Changing an antibody against the acyl carrier protein MbtL

The target is the acyl carrier protein MbtL from Mycobacteriales: MSTEVAEKLEKILRGELAVSANEITRDKLLIDDLGLDSVGFALGLVLIEEQFGVTLTEDQLLVCDSFGDLVDIVSAGQATASSEATSALAE

The starting antibody Fv, with its heavy (HC) and light (LC) variable domains each numbered sequentially, is: VH: QVQLKQSDAELVKPGASVKISCKASGYTFTDHPMHWVKQKPEQGLDWIGYIFSGAGNIKYNEKFKDKVTLTADKSSSTASMHLNSLTSEDSAVYFCKRLGFTEHYWGQGTTLTVSS VL: DILMTQSHKFMSTSVGDRVSITCKASQDVDNFLAWYQQKPGRSPKVLIYSATSRKTGVPDRFTGSGSGTDFTLTISNVQSEDLTDYFCQQYLRTLNTFGVGTKLELK

All structures and binding outcomes here are computed predictions, with no experiment behind them.

1. Is the HC A55L variant predicted to bind more tightly or more loosely than the starting design? More loosely. HC Ala55, in CDR-H2, only grazes the target's Ala76, and with leucine the complex cannot be placed reliably. There may be too little room beside this helix for a larger side chain. The start remains the working design.

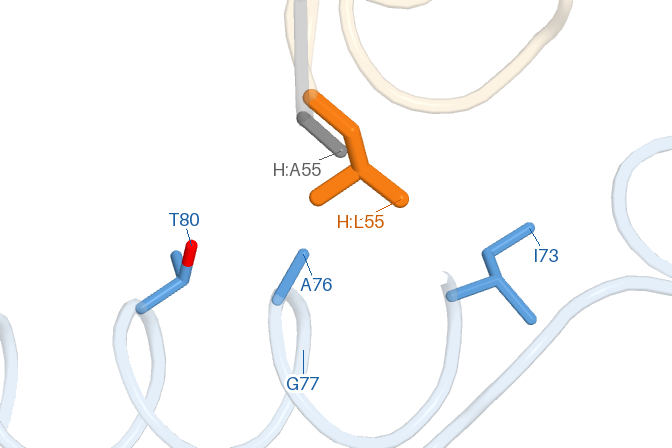
HC A55L is shown near Ile73, Ala76, Gly77 and Thr80, with the old side chain gray, the new one orange and target residues blue. Only one of the repeated predictions is pictured each time, with dashes for its possible hydrogen bonds; some don't hold up in repeat predictions, and the text doesn't count them.

2. After HC N57K, is the antibody expected to attach better? Yes, far better. HC Asn57 in CDR-H2 has no lasting contact, whereas lysine forms salt bridges with the target's Asp69 and Asp72 and rests against Asp72 and Ile73. A long, positive side chain suits this acidic helix, apparently outweighing a lost hydrogen bond from LC Thr94 to the target's Val63 backbone. This becomes the working design.

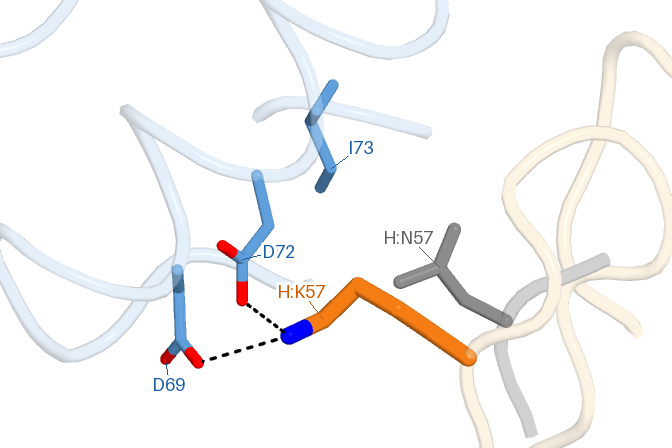
HC N57K is shown with the target's Asp69, Asp72 and Ile73.

3. Up, down or flat: where does predicted binding go after LC T94F? Flat. LC Thr94 in CDR-L3 touches the target's Val63 and hydrogen-bonds to Asp65 and the Leu62 backbone. Phenylalanine gives up those bonds and lies against Val63 and Asp65, while HC Tyr50 gains a bond to the Val63 backbone. Gains and losses seem to cancel, and threonine stays.

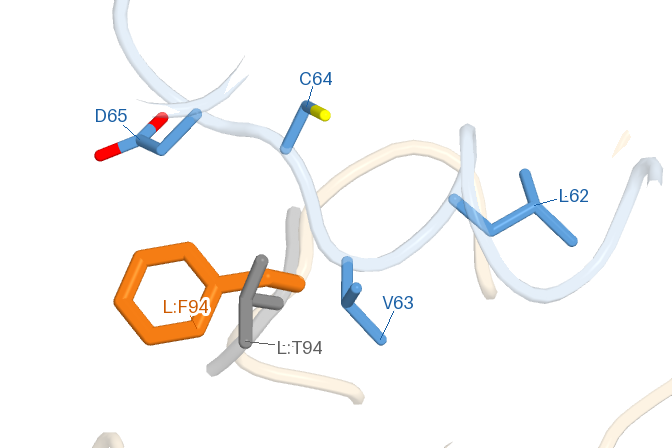
LC T94F is shown with the target's Leu62, Val63, Cys64 and Asp65.

4. Does HC A55S improve the modelled fit? No, predicted binding worsens. Serine brushes the target's Ala76 just as alanine does, but nearby HC Lys57 no longer packs against Asp72 and Ile73. With leucine also unfavorable, this spot seems to prefer something both small and nonpolar. Alanine stays.

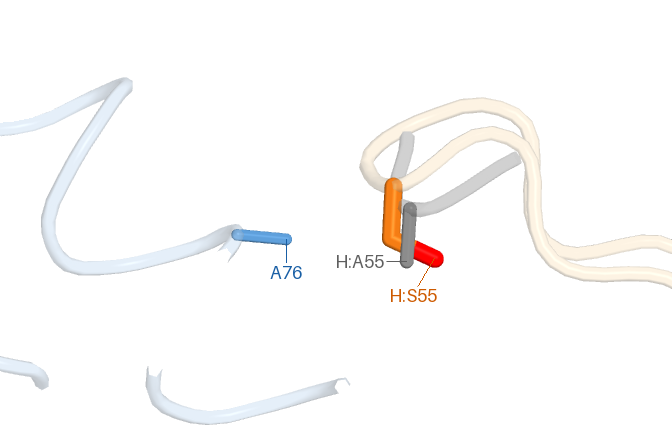
HC A55S is shown with the target's Ala76.

5. Is HC F101R + LC D30I predicted to be beneficial, detrimental or neutral? Neutral. HC Phe101 in CDR-H3 leans on the target's Glu58 and Leu62; arginine leaves Leu62 but forms a salt bridge with Glu58. In CDR-L1, isoleucine loses the hydrogen bonds from LC Asp30 to the target's Ser38, and the salt bridge between HC Lys59 and the target's Asp69 also goes. One change may mask the other, and neither is kept.

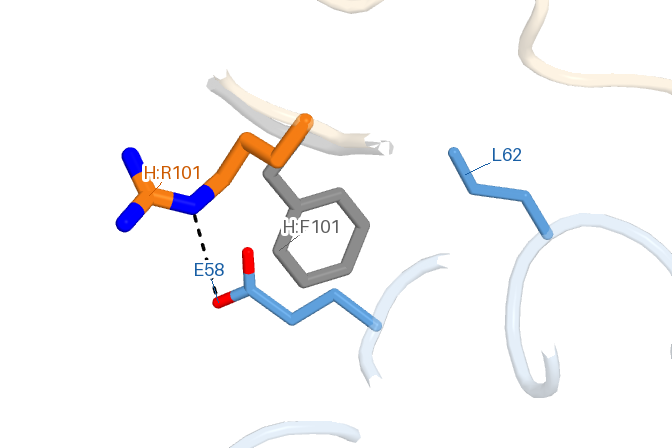
HC F101R is shown with the target's Glu58 and Leu62.

6. Compared with the working design, is HC L99Q + HC F101L a tighter or looser binder in the prediction? Neither. Both CDR-H3 positions give up contact with the target's Leu62: HC Gln99 just reaches Asp59, and HC Leu101 keeps only Glu58. This loop's hold on Leu62 therefore looks dispensable. The pair is set aside.

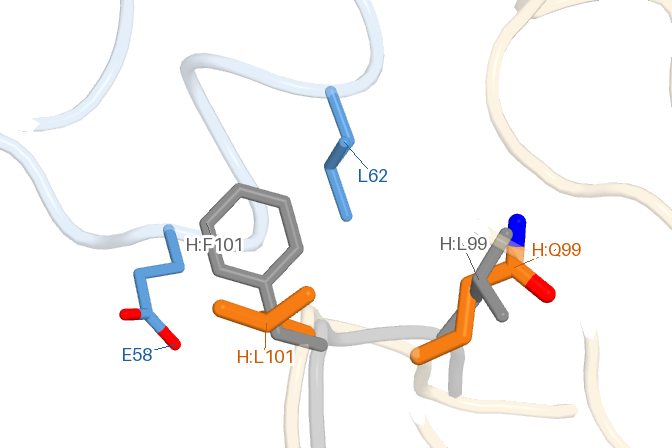
HC L99Q + HC F101L is shown with the target's Glu58 and Leu62.

7. With HC F52L, should we expect better attachment? No, about the same. Leucine sits against the target's Gln60 and Ile73, as HC Phe52 does, so this CDR-H2 position appears to need hydrophobic bulk more than an aromatic ring. Phenylalanine stays.

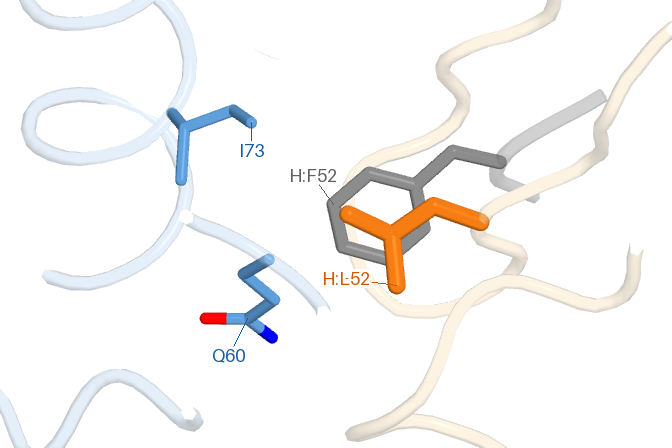
HC F52L is shown with the target's Gln60 and Ile73.

8. Does computed binding rise, fall or hold after LC Y91R? It falls sharply. LC Tyr91 in CDR-L3 lies against the target's Leu62, and the arginine variant has no dependable binding position. A charged group is probably a poor replacement for a ring beside this hydrophobic side chain, however acidic the target is overall. Tyrosine stays.

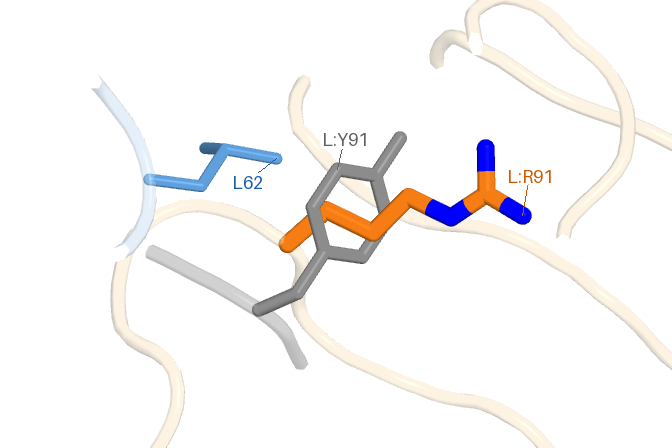
LC Y91R is laid onto the working design's pose beside the target's Leu62.

9. Does HC T102L + LC L92I make the surfaces match better? No, predicted binding is essentially unchanged. HC Thr102 in CDR-H3 hardly reaches the target's Glu58, and leucine finds no stable partner. In CDR-L3, LC Ile92 preserves leucine's hydrophobic contact with the target's Ile31. Little is traded, and neither change is kept.

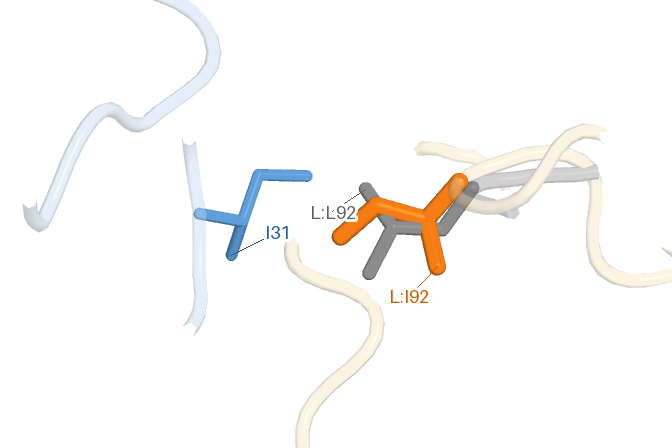
LC L92I is shown with the target's Ile31.

10. How would you class the predicted effect of HC D31Y + LC Y91K: helpful, harmful or neutral? Harmful. In CDR-H1, HC Asp31 bonds through its backbone to the target's Thr57 and Gln60; tyrosine keeps the Gln60 bond, touches Thr80 and hydrogen-bonds to Glu84. LC Lys91, however, retains little of tyrosine's contact with the target's Leu62. Trial 8 makes the lysine a likely culprit, though this pair cannot prove it. Both are dropped.

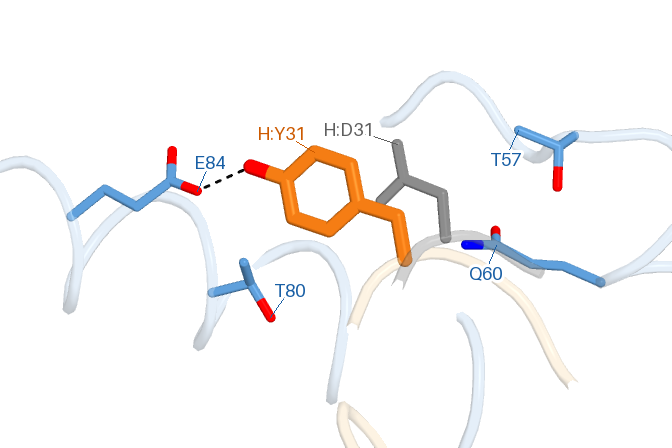
HC D31Y is shown with the target's Thr57, Gln60, Thr80 and Glu84.

11. Is LC T94V modelled as binding more tightly or more loosely? More tightly. Valine loses threonine's side-chain hydrogen bonds but nestles against the target's Val63, Cys64 and Asp65, keeping the backbone bond to Asp65. HC Tyr50 gains a bond to the Val63 backbone, and LC Arg93 now touches the target's Ile31. Phenylalanine brought those two gains as well, so valine's edge may be a compact shape that leaves the backbone bond intact. It joins the working design.

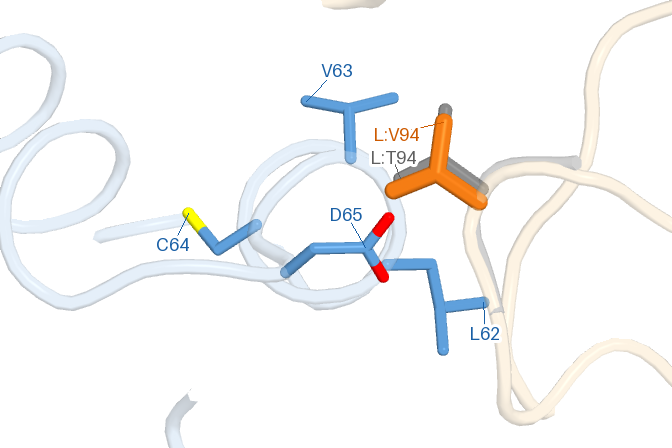
LC T94V is shown with the target's Leu62, Val63, Cys64 and Asp65.

12. Is the antibody predicted to hold on better after HC L99W? No, less well. Tryptophan touches the target's Leu62 just as HC Leu99 does, so the contacts do not explain the decline. Its large ring may crowd CDR-H3. The change is dropped.

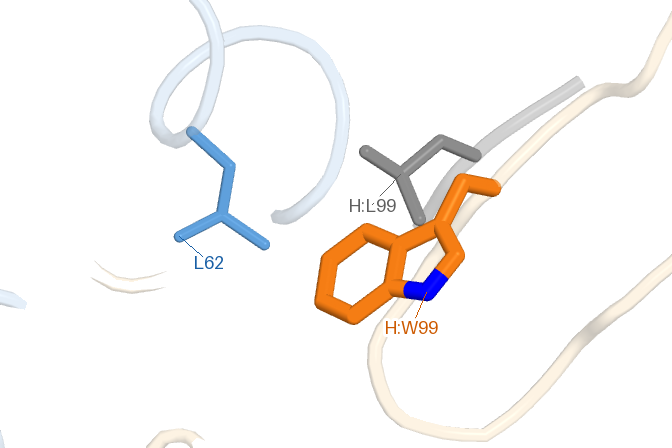
HC L99W is shown with the target's Leu62.

13. Up, down or flat: what is expected of binding after HC T30A + HC R98F + HC L99D? Up. HC position 30 has no persistent contact either way. In CDR-H3, HC Arg98's salt bridge to the target's Asp59 and HC Leu99's contact with Leu62 vanish, and both replacements merely skim Asp59. Elsewhere, HC Lys59 gains a salt bridge to the target's Asp65, LC Val94 loses its backbone bond there, and HC Lys57 nears the like-charged target residue Arg26. These contacts do not readily explain the gain, and no single change can take credit. All three carry forward.

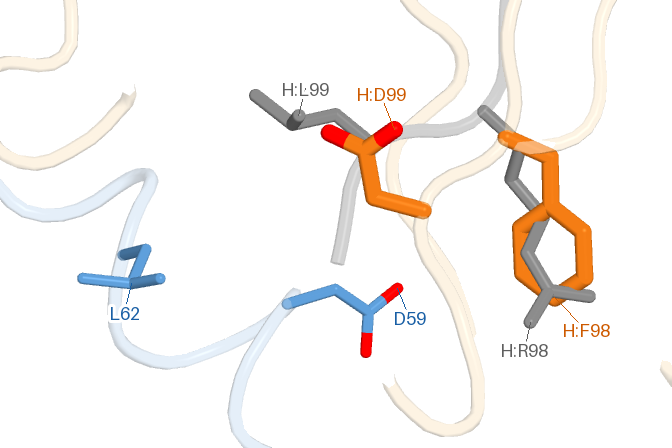
HC R98F + HC L99D is shown with the target's Asp59 and Leu62.

14. Does HC H32F + HC P33E + HC Y50P improve modelled complementarity? No, predicted binding is much worse, and no trustworthy complex emerges. In the working design, HC His32 touches the target's Thr57 and hydrogen-bonds to Asp59, HC Pro33 meets Asp59, Gln60 and Val63, and HC Tyr50 holds Val63. Phenylalanine cannot make histidine's bond, glutamate would bring negative charge near Asp59, and proline could distort CDR-H2. Any of these might be responsible, and none is kept.

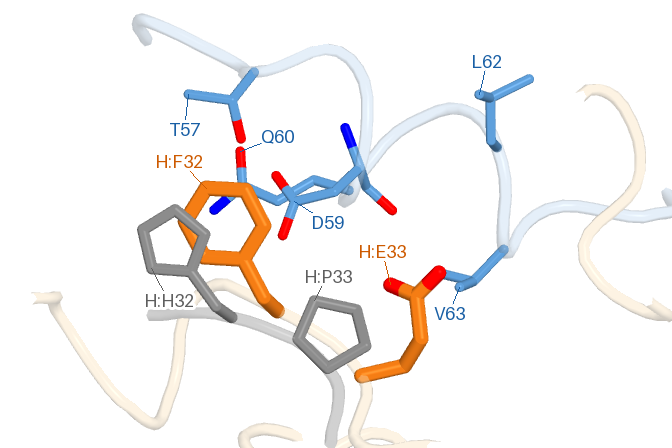
HC H32F + HC P33E is laid onto the working design's pose with the target's Thr57, Asp59, Gln60, Leu62 and Val63.

15. Would you expect HC F101P + LC F32Y to help, hurt or do nothing? It helps predicted binding. By now HC Phe101 has no consistent target contact, and proline has none either. In CDR-L1, LC Tyr32 keeps phenylalanine's contacts with the target's Ser38, Phe41 and Leu62 and adds Glu58, plausibly through the reach of its hydroxyl. Proline might also stiffen CDR-H3, so the credit cannot be divided. Both enter the working design.

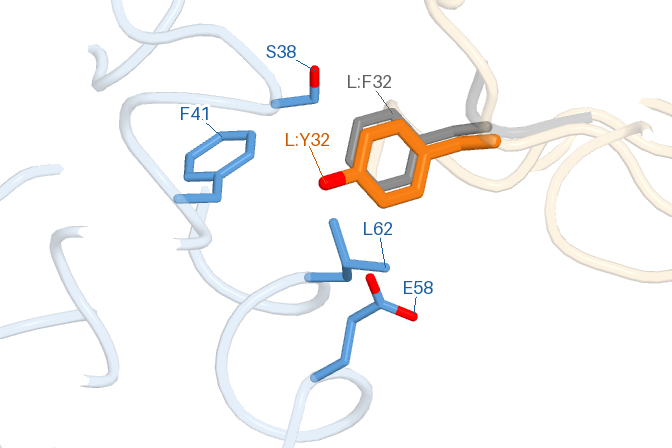
LC F32Y is shown with the target's Ser38, Phe41, Glu58 and Leu62.

16. Against the working design, is HC Y50G predicted to be tighter or looser? Looser. HC Tyr50 in CDR-H2 both covers the target's Val63 and hydrogen-bonds to its backbone. Glycine does neither and probably leaves a gap, so tyrosine stays.

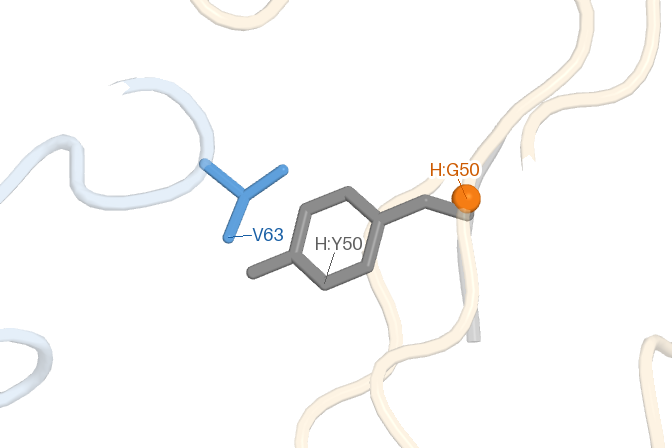
HC Y50G is shown with the target's Val63.

The best design comes from trial 15 and is predicted, with a confidently modelled interface, to bind far better than the start. It carries HC T30A + HC N57K + HC R98F + HC L99D + HC F101P + LC F32Y + LC T94V.

Its sequence is: VH: QVQLKQSDAELVKPGASVKISCKASGYTFADHPMHWVKQKPEQGLDWIGYIFSGAGKIKYNEKFKDKVTLTADKSSSTASMHLNSLTSEDSAVYFCKFDGPTEHYWGQGTTLTVSS VL: DILMTQSHKFMSTSVGDRVSITCKASQDVDNYLAWYQQKPGRSPKVLIYSATSRKTGVPDRFTGSGSGTDFTLTISNVQSEDLTDYFCQQYLRVLNTFGVGTKLELK

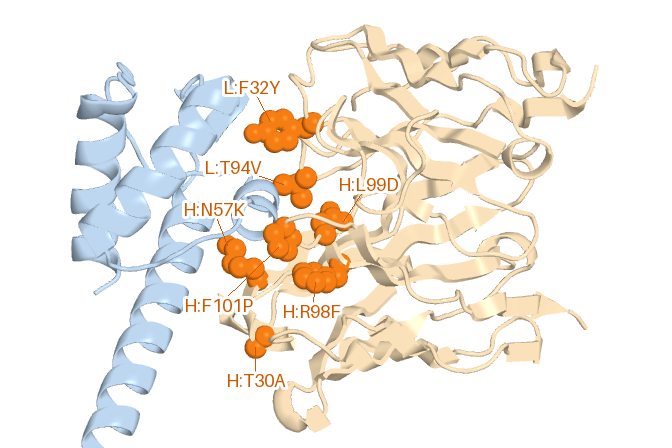
The whole final complex is shown with the target pale blue, the antibody pale orange and side chains that differ from the start as orange spheres.

What does this target want from a binder? The predictions favor positive charge facing its Asp65, Asp69 and Asp72, supplied by HC Lys57, the largest single gain, and HC Lys59. Around the target's Leu62 and Val63, they favor uncharged side chains: aromatic rings at LC Tyr32, LC Tyr91 and HC Tyr50, and a compact hydrophobic residue at LC Val94.

Alongside these, HC Asp31, His32 and Pro33 meet the target's stretch from Thr57 to Val63, LC Asp30 hydrogen-bonds to its Ser38, and LC Arg93 pairs with its Asp32. Hydrophobic residues suit HC 52 and LC 92, with some latitude in shape, while the original CDR-H3 contacts appear replaceable.

The predictions argue against positive charge at LC 91, leucine or serine in place of HC Ala55, tryptophan at HC 99, removing the ring of HC Tyr50, and rebuilding HC 32, 33 and 50 at once with phenylalanine, glutamate and proline.